The binder covered a broad surface on TssD, a type VI secretion system tube protein from Tenacibaculum maritimum: the exposed edges of its β-strands, the sheet face between them and a neighbouring hydrophobic helix.

Target sequence: MNTVAKLCIGKDEWELHNTAITYYRCTRVTGRPTTETMGGYVAVRFTPKGNEEMMLDWMFANRMEDGKTAYPRCLYVLKQAEIVFYEGDFNGRILFKYRLEDCSVIYFKESFNTLWGMETSVVFSAAIQYYKDTFNAIPKIL

Starting minibinder, 91 residues: GISEKEIERLIRRAEKQLPNPKKEIYYRDDDSAVLELFRFDGDDSFTREFYRYDPDGPFKFLFLDGDEDDDFSFDSMFDNPDGPNFFRFDN

The two are predicted to dock like this:
Amino acid sequence: MNTVAKLCIGKDEWELHNTAITYYRCTRVTGRPTTETMGGYVAVRFTPKGNEEMMLDWMFANRMEDGKTAYPRCLYVLKQAEIVFYEGDFNGRILFKYRLEDCSVIYFKESFNTLWGMETSVVFSAAIQYYKDTFNAIPKIL
Amino acid sequence: GISEKEIERLIRRAEKQLPNPKKEIYYRDDDSAVLELFRFDGDDSFTREFYRYDPDGPFKFLFLDGDEDDDFSFDSMFDNPDGPNFFRFDN
């Protein structure tokens, strides 16, 4: 079975060469594991096509509230993103997906090589939710 | 906030990994910054990288003072993660 993956942010999409996710393990004060949403880092690689400029704009943007720069320290613009996995090709059925909440860009790399061409690598910091089943969201217990 | 010494230390570590980089620092607030590094490798390649630094971010761990042999690459996040709580996809 062939599986393909796509990163989606608003109207923008990128077909992924690679993705890797590292979670933090979170335990509630009561000792119960926090299994519904996990903090972590998401790395992706793709061939740029121009619309990834929004990621740099996002990385530098300050969040505004009521026409003023937000207070206190956290000024990052946070967005929602998804990584969606399809069966066969991007017209196939969705197999599962990761939803990235409170997502921010922490690393952006643009590289060129005459042998391989252009490649973009990005790392996000996010609260990560896992969905399997095209009809319902099912939190993953880790 | 972020001290000038902490920013200089992060830049020096990044410079060890990228010979002769051009660099710029973009301050976002008192506690965070974006570091831009740009490197040519002859006429065959170039790399442009942007790092977000903040006191509680991943870069606090990755830019330790010390050993010159200690290399960091975000590409390593795709390689050999044997710890718990990891997911990887390669097309």

Binder strand 3 paired with the target edge from Ile106 to Phe112, and strand 4 with the edge from His17 to Tyr23. Binder helices 2 and 3 lay across the sheet face, while strands 1 and 2 met the target helix at Met59 and Phe60. All structures and binding effects here were computed, so experiments might show otherwise. The starting design served as the first lead.

## Candidate 1

In the computational screen, Phe50 to Tyr with Tyr51 to Leu was predicted to weaken binding. Binder Phe50 had sat among target Leu56, Met59, Phe60 and Phe108, and its strand 3 neighbour Tyr51 against target Tyr107. A hydroxyl may suit that oily pocket poorly, but the candidate could not be placed reliably.

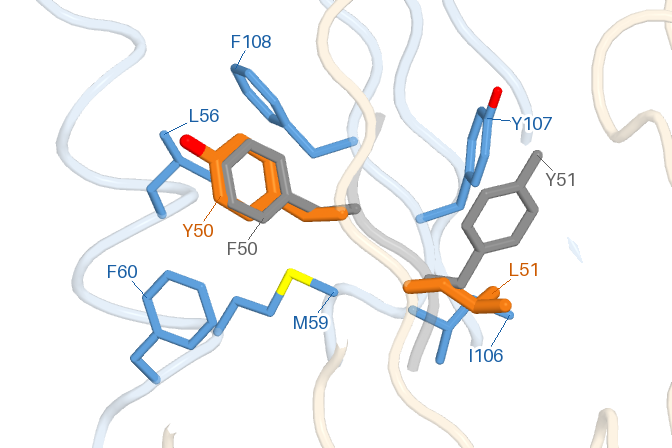
Phe50 to Tyr and Tyr51 to Leu, with old side chains gray, new ones orange and target residues, including Phe60 and Tyr107, blue. In every panel, a dashed line is a polar contact in that particular model; the text goes by what most predictions agree on, which may be fewer bonds.

## Candidate 2

Relative to the current lead, Asp44 to Met with Ser45 to Glu made the modelled interaction weaker. At the entrance to strand 3, binder Asp44 had shared a backbone hydrogen bond with target Thr114, and Ser45 had touched target Asn113. The new complex was too uncertain to explain the loss.

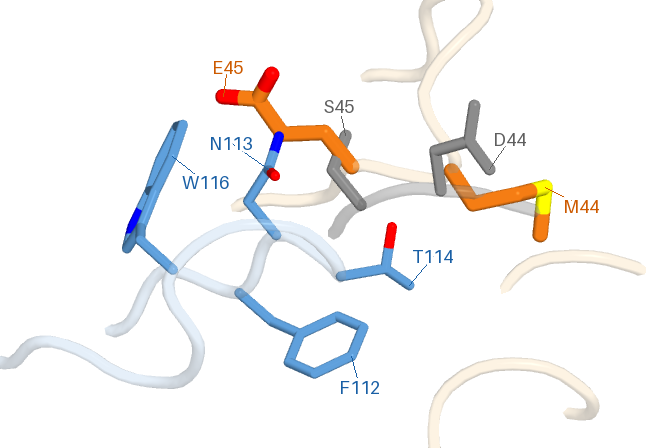
Asp44 to Met and Ser45 to Glu, near target Asn113 and Thr114.

## Candidate 3

Val34 to Ile with Asp90 to Gln rendered the binder more potent in predicted binding. On strand 2, Ile34 still touched target Met59 and Phe60, and on strand 4, Gln90 kept the hydrogen bond to target Asn18. Isoleucine's extra carbon may have covered the hydrophobic patch better, though neither replacement was tested alone. Both were carried forward.

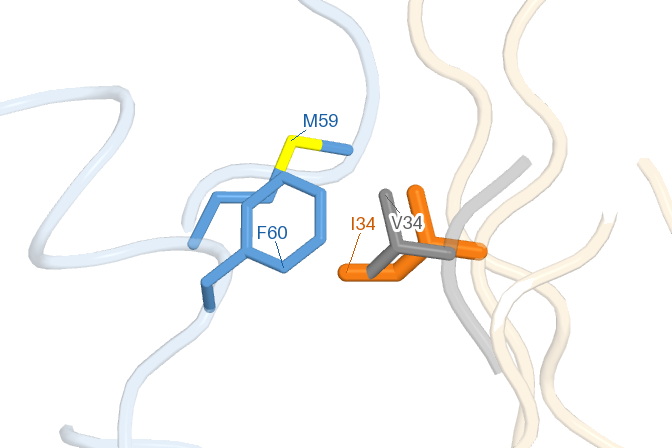
Val34 to Ile, beside target Met59 and Phe60.

## Candidate 4

Given Gly1 to Phe and Phe50 to Lys, the binder was expected to bind far worse. Its first residue lost a faint contact with target Pro48 and Lys49. Binder Lys50 kept the backbone bond to target Phe108 but no longer packed against it, and the binder shifted. Putting a charge in a hydrophobic pocket was the likely cost.

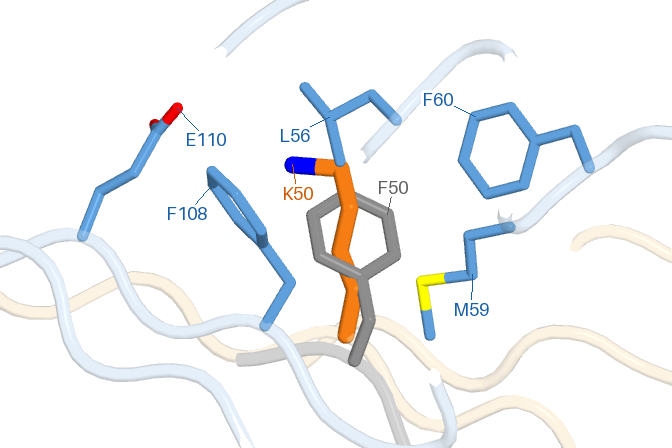
Phe50 to Lys, among target Leu56, Met59, Phe60 and Phe108.

## Candidate 5

When the binder carried Glu6 to Asp and Tyr26 to Leu, its computed affinity fell. On helix 1, the shorter Asp6 no longer stayed near the like charge of target Glu110. On strand 1, Leu26 still reached target Phe60, so any relief of repulsion may have been outweighed by losing ring-to-ring packing.

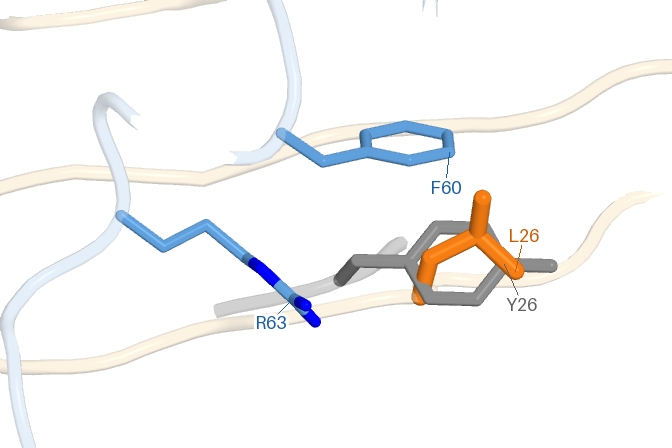
Tyr26 to Leu, with target Phe60 and Arg63.

## Candidate 6

Note on Tyr27 to Leu with Phe59 to Tyr: predicted binding went down. Binder position 27 had no lasting target contact in either form. On helix 2, Phe59 had rested against target Ile106 and Tyr107, whereas Tyr59 met target Tyr41 through packing and a backbone hydrogen bond, perhaps a poor exchange for the hydrophobic contact.

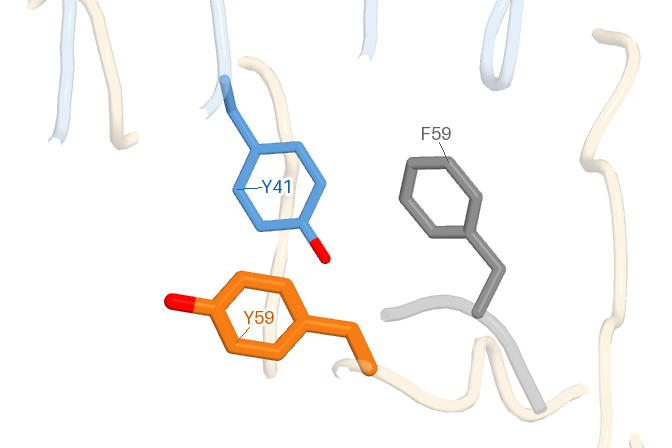
Phe59 to Tyr near target Tyr41, with the old binder laid onto the new pose.

## Candidate 7

In the screen, Ile2 to His with Phe87 to Ile was predicted to leave binding about unchanged. Binder position 2 let go of target Pro48 and Met118. On strand 4, Ile87 kept target Tyr98 but lost target Ile21, Phe85 and Phe96. The contacts did not explain why this cost so little, and the current lead stayed.

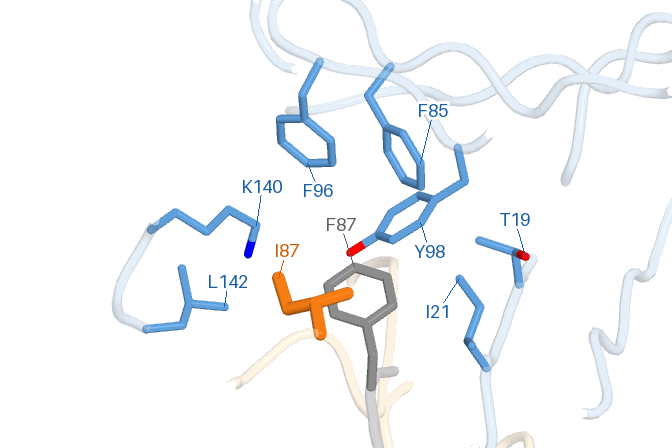
Phe87 to Ile, with target Ile21, Phe85, Phe96 and Tyr98.

## Candidate 8

Against the current lead, Phe50 to Thr with Tyr51 to Val made the predicted interaction weaker. Binder Thr50 preserved the strand pairing but no longer packed against target Phe60 or Phe108, while Val51 still touched target Tyr107. The small, polar threonine probably left the pocket underfilled.

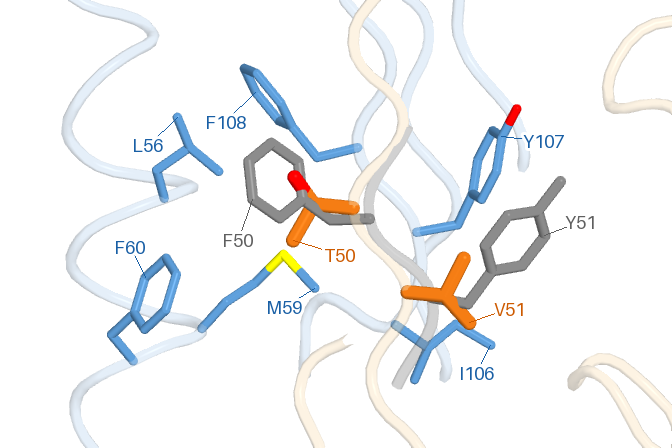
Phe50 to Thr and Tyr51 to Val, with target Phe60, Tyr107 and Phe108.

## Candidate 9

Ser45 to Met with Phe78 to Ser rendered the binder far less potent in modelled binding. From helix 3, Phe78 had covered target Asn18, Thr19, Ala20, Ala43 and Arg45, a span that serine could hardly match. That explanation remained tentative, because no dependable complex emerged and methionine also added bulk at binder position 45.

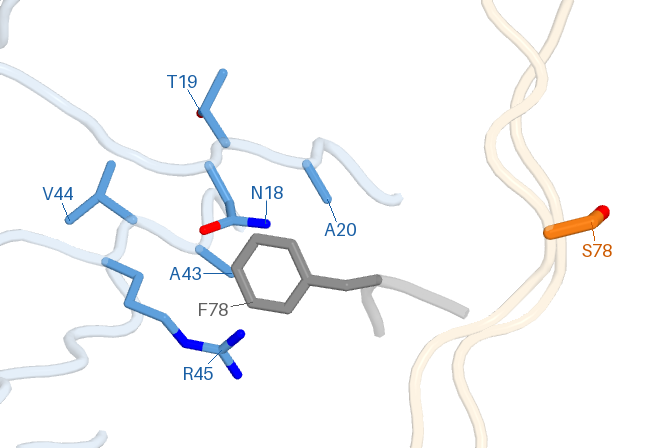
Phe78 to Ser near target Asn18, Ala43 and Arg45, with the variant laid onto the earlier pose.

## Candidate 10

Given Tyr27 to Gln and Tyr51 to Ile, the binder was expected to bind much as before. Its position 27 stayed off the interface, and Ile51 maintained the contact with target Tyr107, suggesting that an aromatic ring was not essential there. Neither replacement was kept.

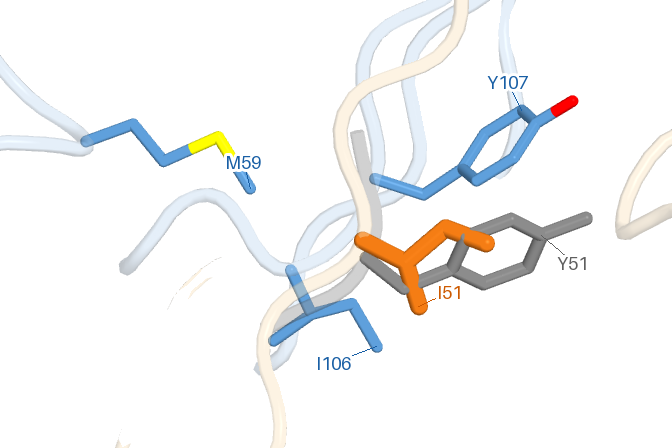
Tyr51 to Ile, with target Met59, Ile106 and Tyr107.

## Candidate 11

With Arg52 to Ser and Phe78 to Tyr in place, computed affinity held roughly steady. On strand 3, Ser52 lost arginine's hydrogen bonds to target Ser104 and Val105 but bonded to target Tyr76. The binder shifted, and its Tyr78 hydrogen-bonded to the backbone of target Val44 and Val122. Gains and losses may have cancelled, and the current lead stood.

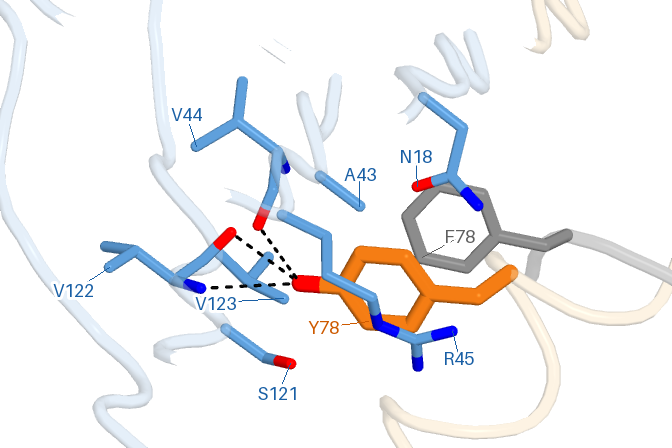
Phe78 to Tyr, with target Val44, Arg45 and Val122.

## Candidate 12

Note on Phe74 to Leu with Met77 to Ile: predicted binding stayed about level. On helix 3, Leu74 retained target Tyr107 and Ser121 but gave up Ala43, Arg45 and Val123, while binder position 77 moved from target Ala43 to Val123. This face seemed to accept different hydrophobic shapes. The pair was not carried forward.

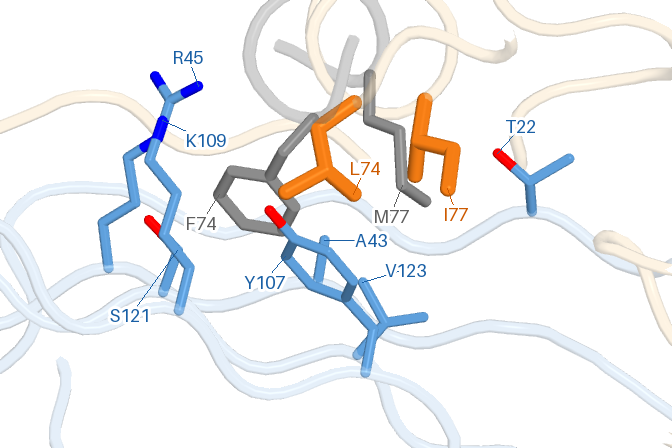
Phe74 to Leu and Met77 to Ile, with target Ala43, Tyr107, Ser121 and Val123.

## Candidate 13

In the screen, Phe61 to Arg with Arg88 to Lys was predicted to strengthen binding greatly. On helix 2, Phe61 had made no consistent contact, whereas Arg61 lay against target Tyr24. On strand 4, Lys88 only grazed target Thr19 and Ala20, as arginine had. Binder Arg52 also gained contact with target Met59. Arginine's flat, charged tip suits an aromatic neighbour, which may have helped at position 61, but the two effects were not separated. Both replacements entered the current lead.

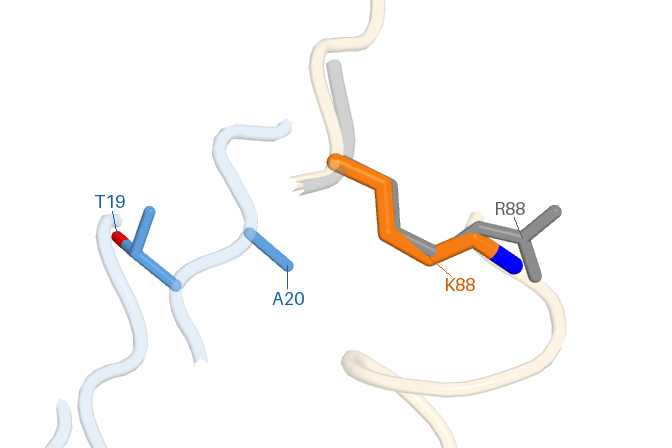
Arg88 to Lys, beside target Thr19 and Ala20.

## Candidate 14

Relative to the current lead, Arg28 to Lys with Asn85 to Phe made the modelled interaction neither clearly stronger nor weaker. On strand 1, Lys28 bonded to the target backbone at Phe60 instead of Met59 and Ala61, plausibly filling a similar role. Binder Phe85, in a loop, still touched target Tyr23 but lost the backbone bond to it. Neither was retained.

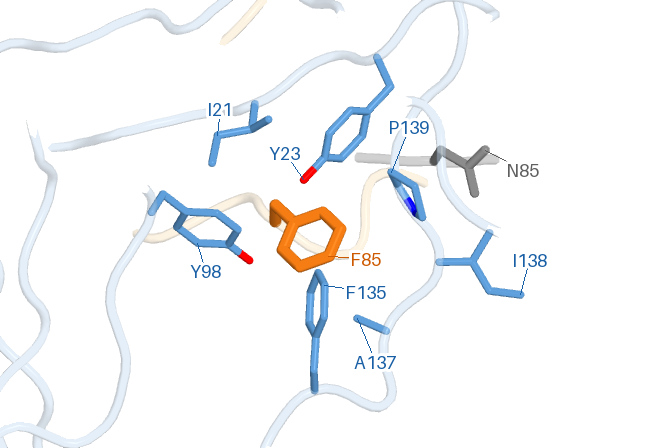
Asn85 to Phe near target Ile21, Tyr23 and Tyr98, with the old binder laid onto the new pose.

## Candidate 15

Ser45 to Glu with Arg48 to His left the binder far less potent in predicted binding. On strand 3, Glu45 gained a hydrogen bond to target Asn113, but His48 lost the salt bridge to target Glu110, keeping only the backbone pairing, and the binder moved. Removing a positive charge while adding a negative one probably suited this acidic spot poorly.

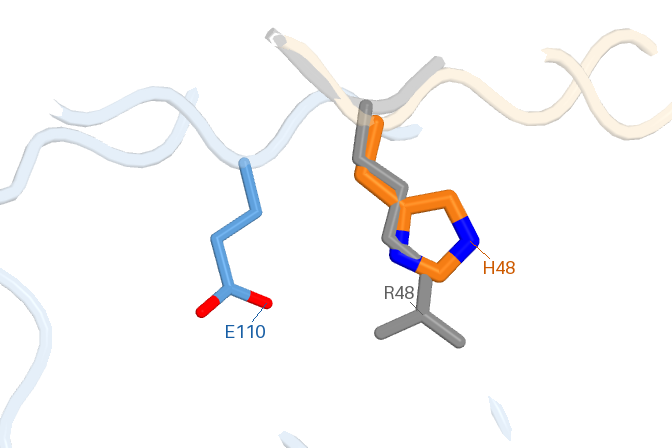
Arg48 to His, beside target Glu110.

## Candidate 16

Given Ile34 to Trp and Asp82 to Thr, the binder was expected to bind far worse. Its Trp34 touched target Phe60 but no longer Met59, and binder Tyr26 lost its own contact with that phenylalanine. In a binder loop, Thr82 merely brushed target Thr22. Tryptophan may have crowded a site that had accommodated valine and isoleucine.

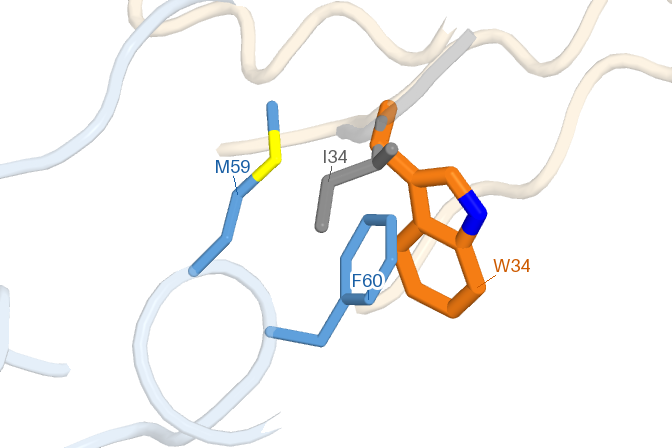
Ile34 to Trp, beside target Met59 and Phe60.

## Candidate 17

When the binder carried Glu49 to Thr and Leu62 to Ile, its computed affinity hardly moved. On strand 3, Thr49 still touched target Tyr107 but lost the hydrogen bond to it and the contact with target Lys109. Binder Ile62 met target Tyr41 as leucine had. Competition from water may have limited the value of the lost polar contacts. The current lead was unchanged.

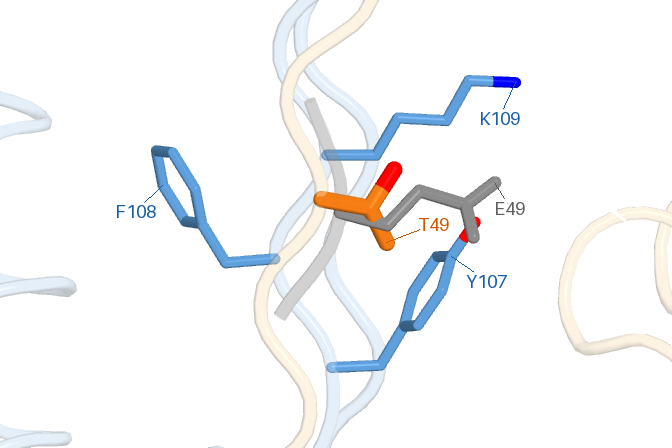
Glu49 to Thr, with target Tyr107, Phe108 and Lys109.

## Candidate 18

Note on Asp30 to Val with Tyr51 to Trp: predicted binding went down sharply. In a binder loop, Val30 gained contact with target Phe60, while Trp51 stayed against target Tyr107. The binder shifted, however, parting its Tyr26 from target Phe60 and undoing its Arg52 packing with target Met59 and Tyr76. Either the new loop contact or the larger ring could have displaced it.

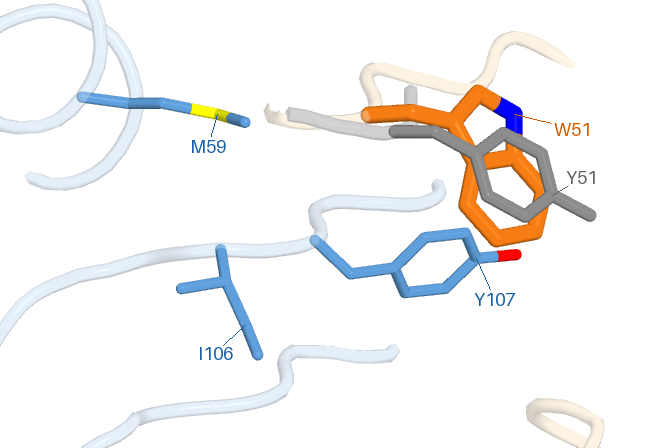
Tyr51 to Trp, with target Met59, Ile106 and Tyr107.

## Candidate 19

In the screen, Ser32 to Val with Ser45 to Gly was predicted to strengthen binding. On strand 2, Val32 reached target Leu75, where serine had made no stable contact. Binder Gly45, like serine, only skimmed target Phe112 and Asn113. The added hydrophobic contact, glycine's backbone freedom or both may have helped, and both replacements were kept.

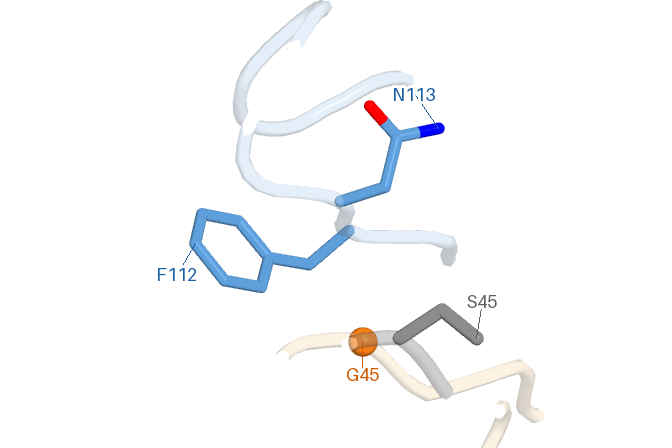
Ser45 to Gly, beside target Phe112 and Asn113.

## What the predictions favored

Candidate 19 was the best design overall, with a confidently modelled interface and far better predicted binding than the start. It carried Ser32 to Val, Val34 to Ile, Ser45 to Gly, Phe61 to Arg, Arg88 to Lys and Asp90 to Gln.

Final sequence: GISEKEIERLIRRAEKQLPNPKKEIYYRDDDVAILELFRFDGDDGFTREFYRYDPDGPFKRLFLDGDEDDDFSFDSMFDNPDGPNFFKFQN

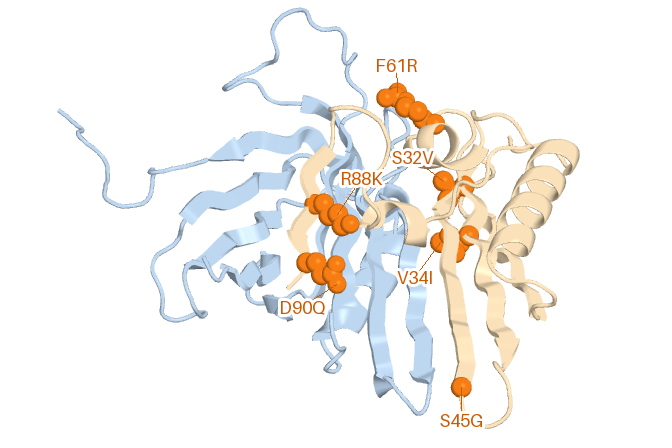
The final complex, with the target pale blue, the binder pale orange and side chains that differ from the start as orange spheres.

The predictions favored a binder that paired its backbone with both target strand edges and fitted hydrophobic side chains closely around target Met59 and Phe60. On the binder, that meant phenylalanine at 50, a medium branched residue at 34 and tyrosine at 26. The best design also set Arg48 against target Glu110, an aromatic ring at 78 over the sheet, and Val32 against target Leu75. Binder Arg61, Lys88, Gln90 and Gly45 accompanied gains, although paired replacements left each individual contribution an inference.

The predictions disfavored candidates with polar or charged groups at binder position 50, tryptophan at 34 or 51, long side chains at 45, serine at 78, tyrosine at 59 or no salt bridge from 48. They left more freedom at 49 and 52, and for other hydrophobic side chains at 62, 74, 77 and 87.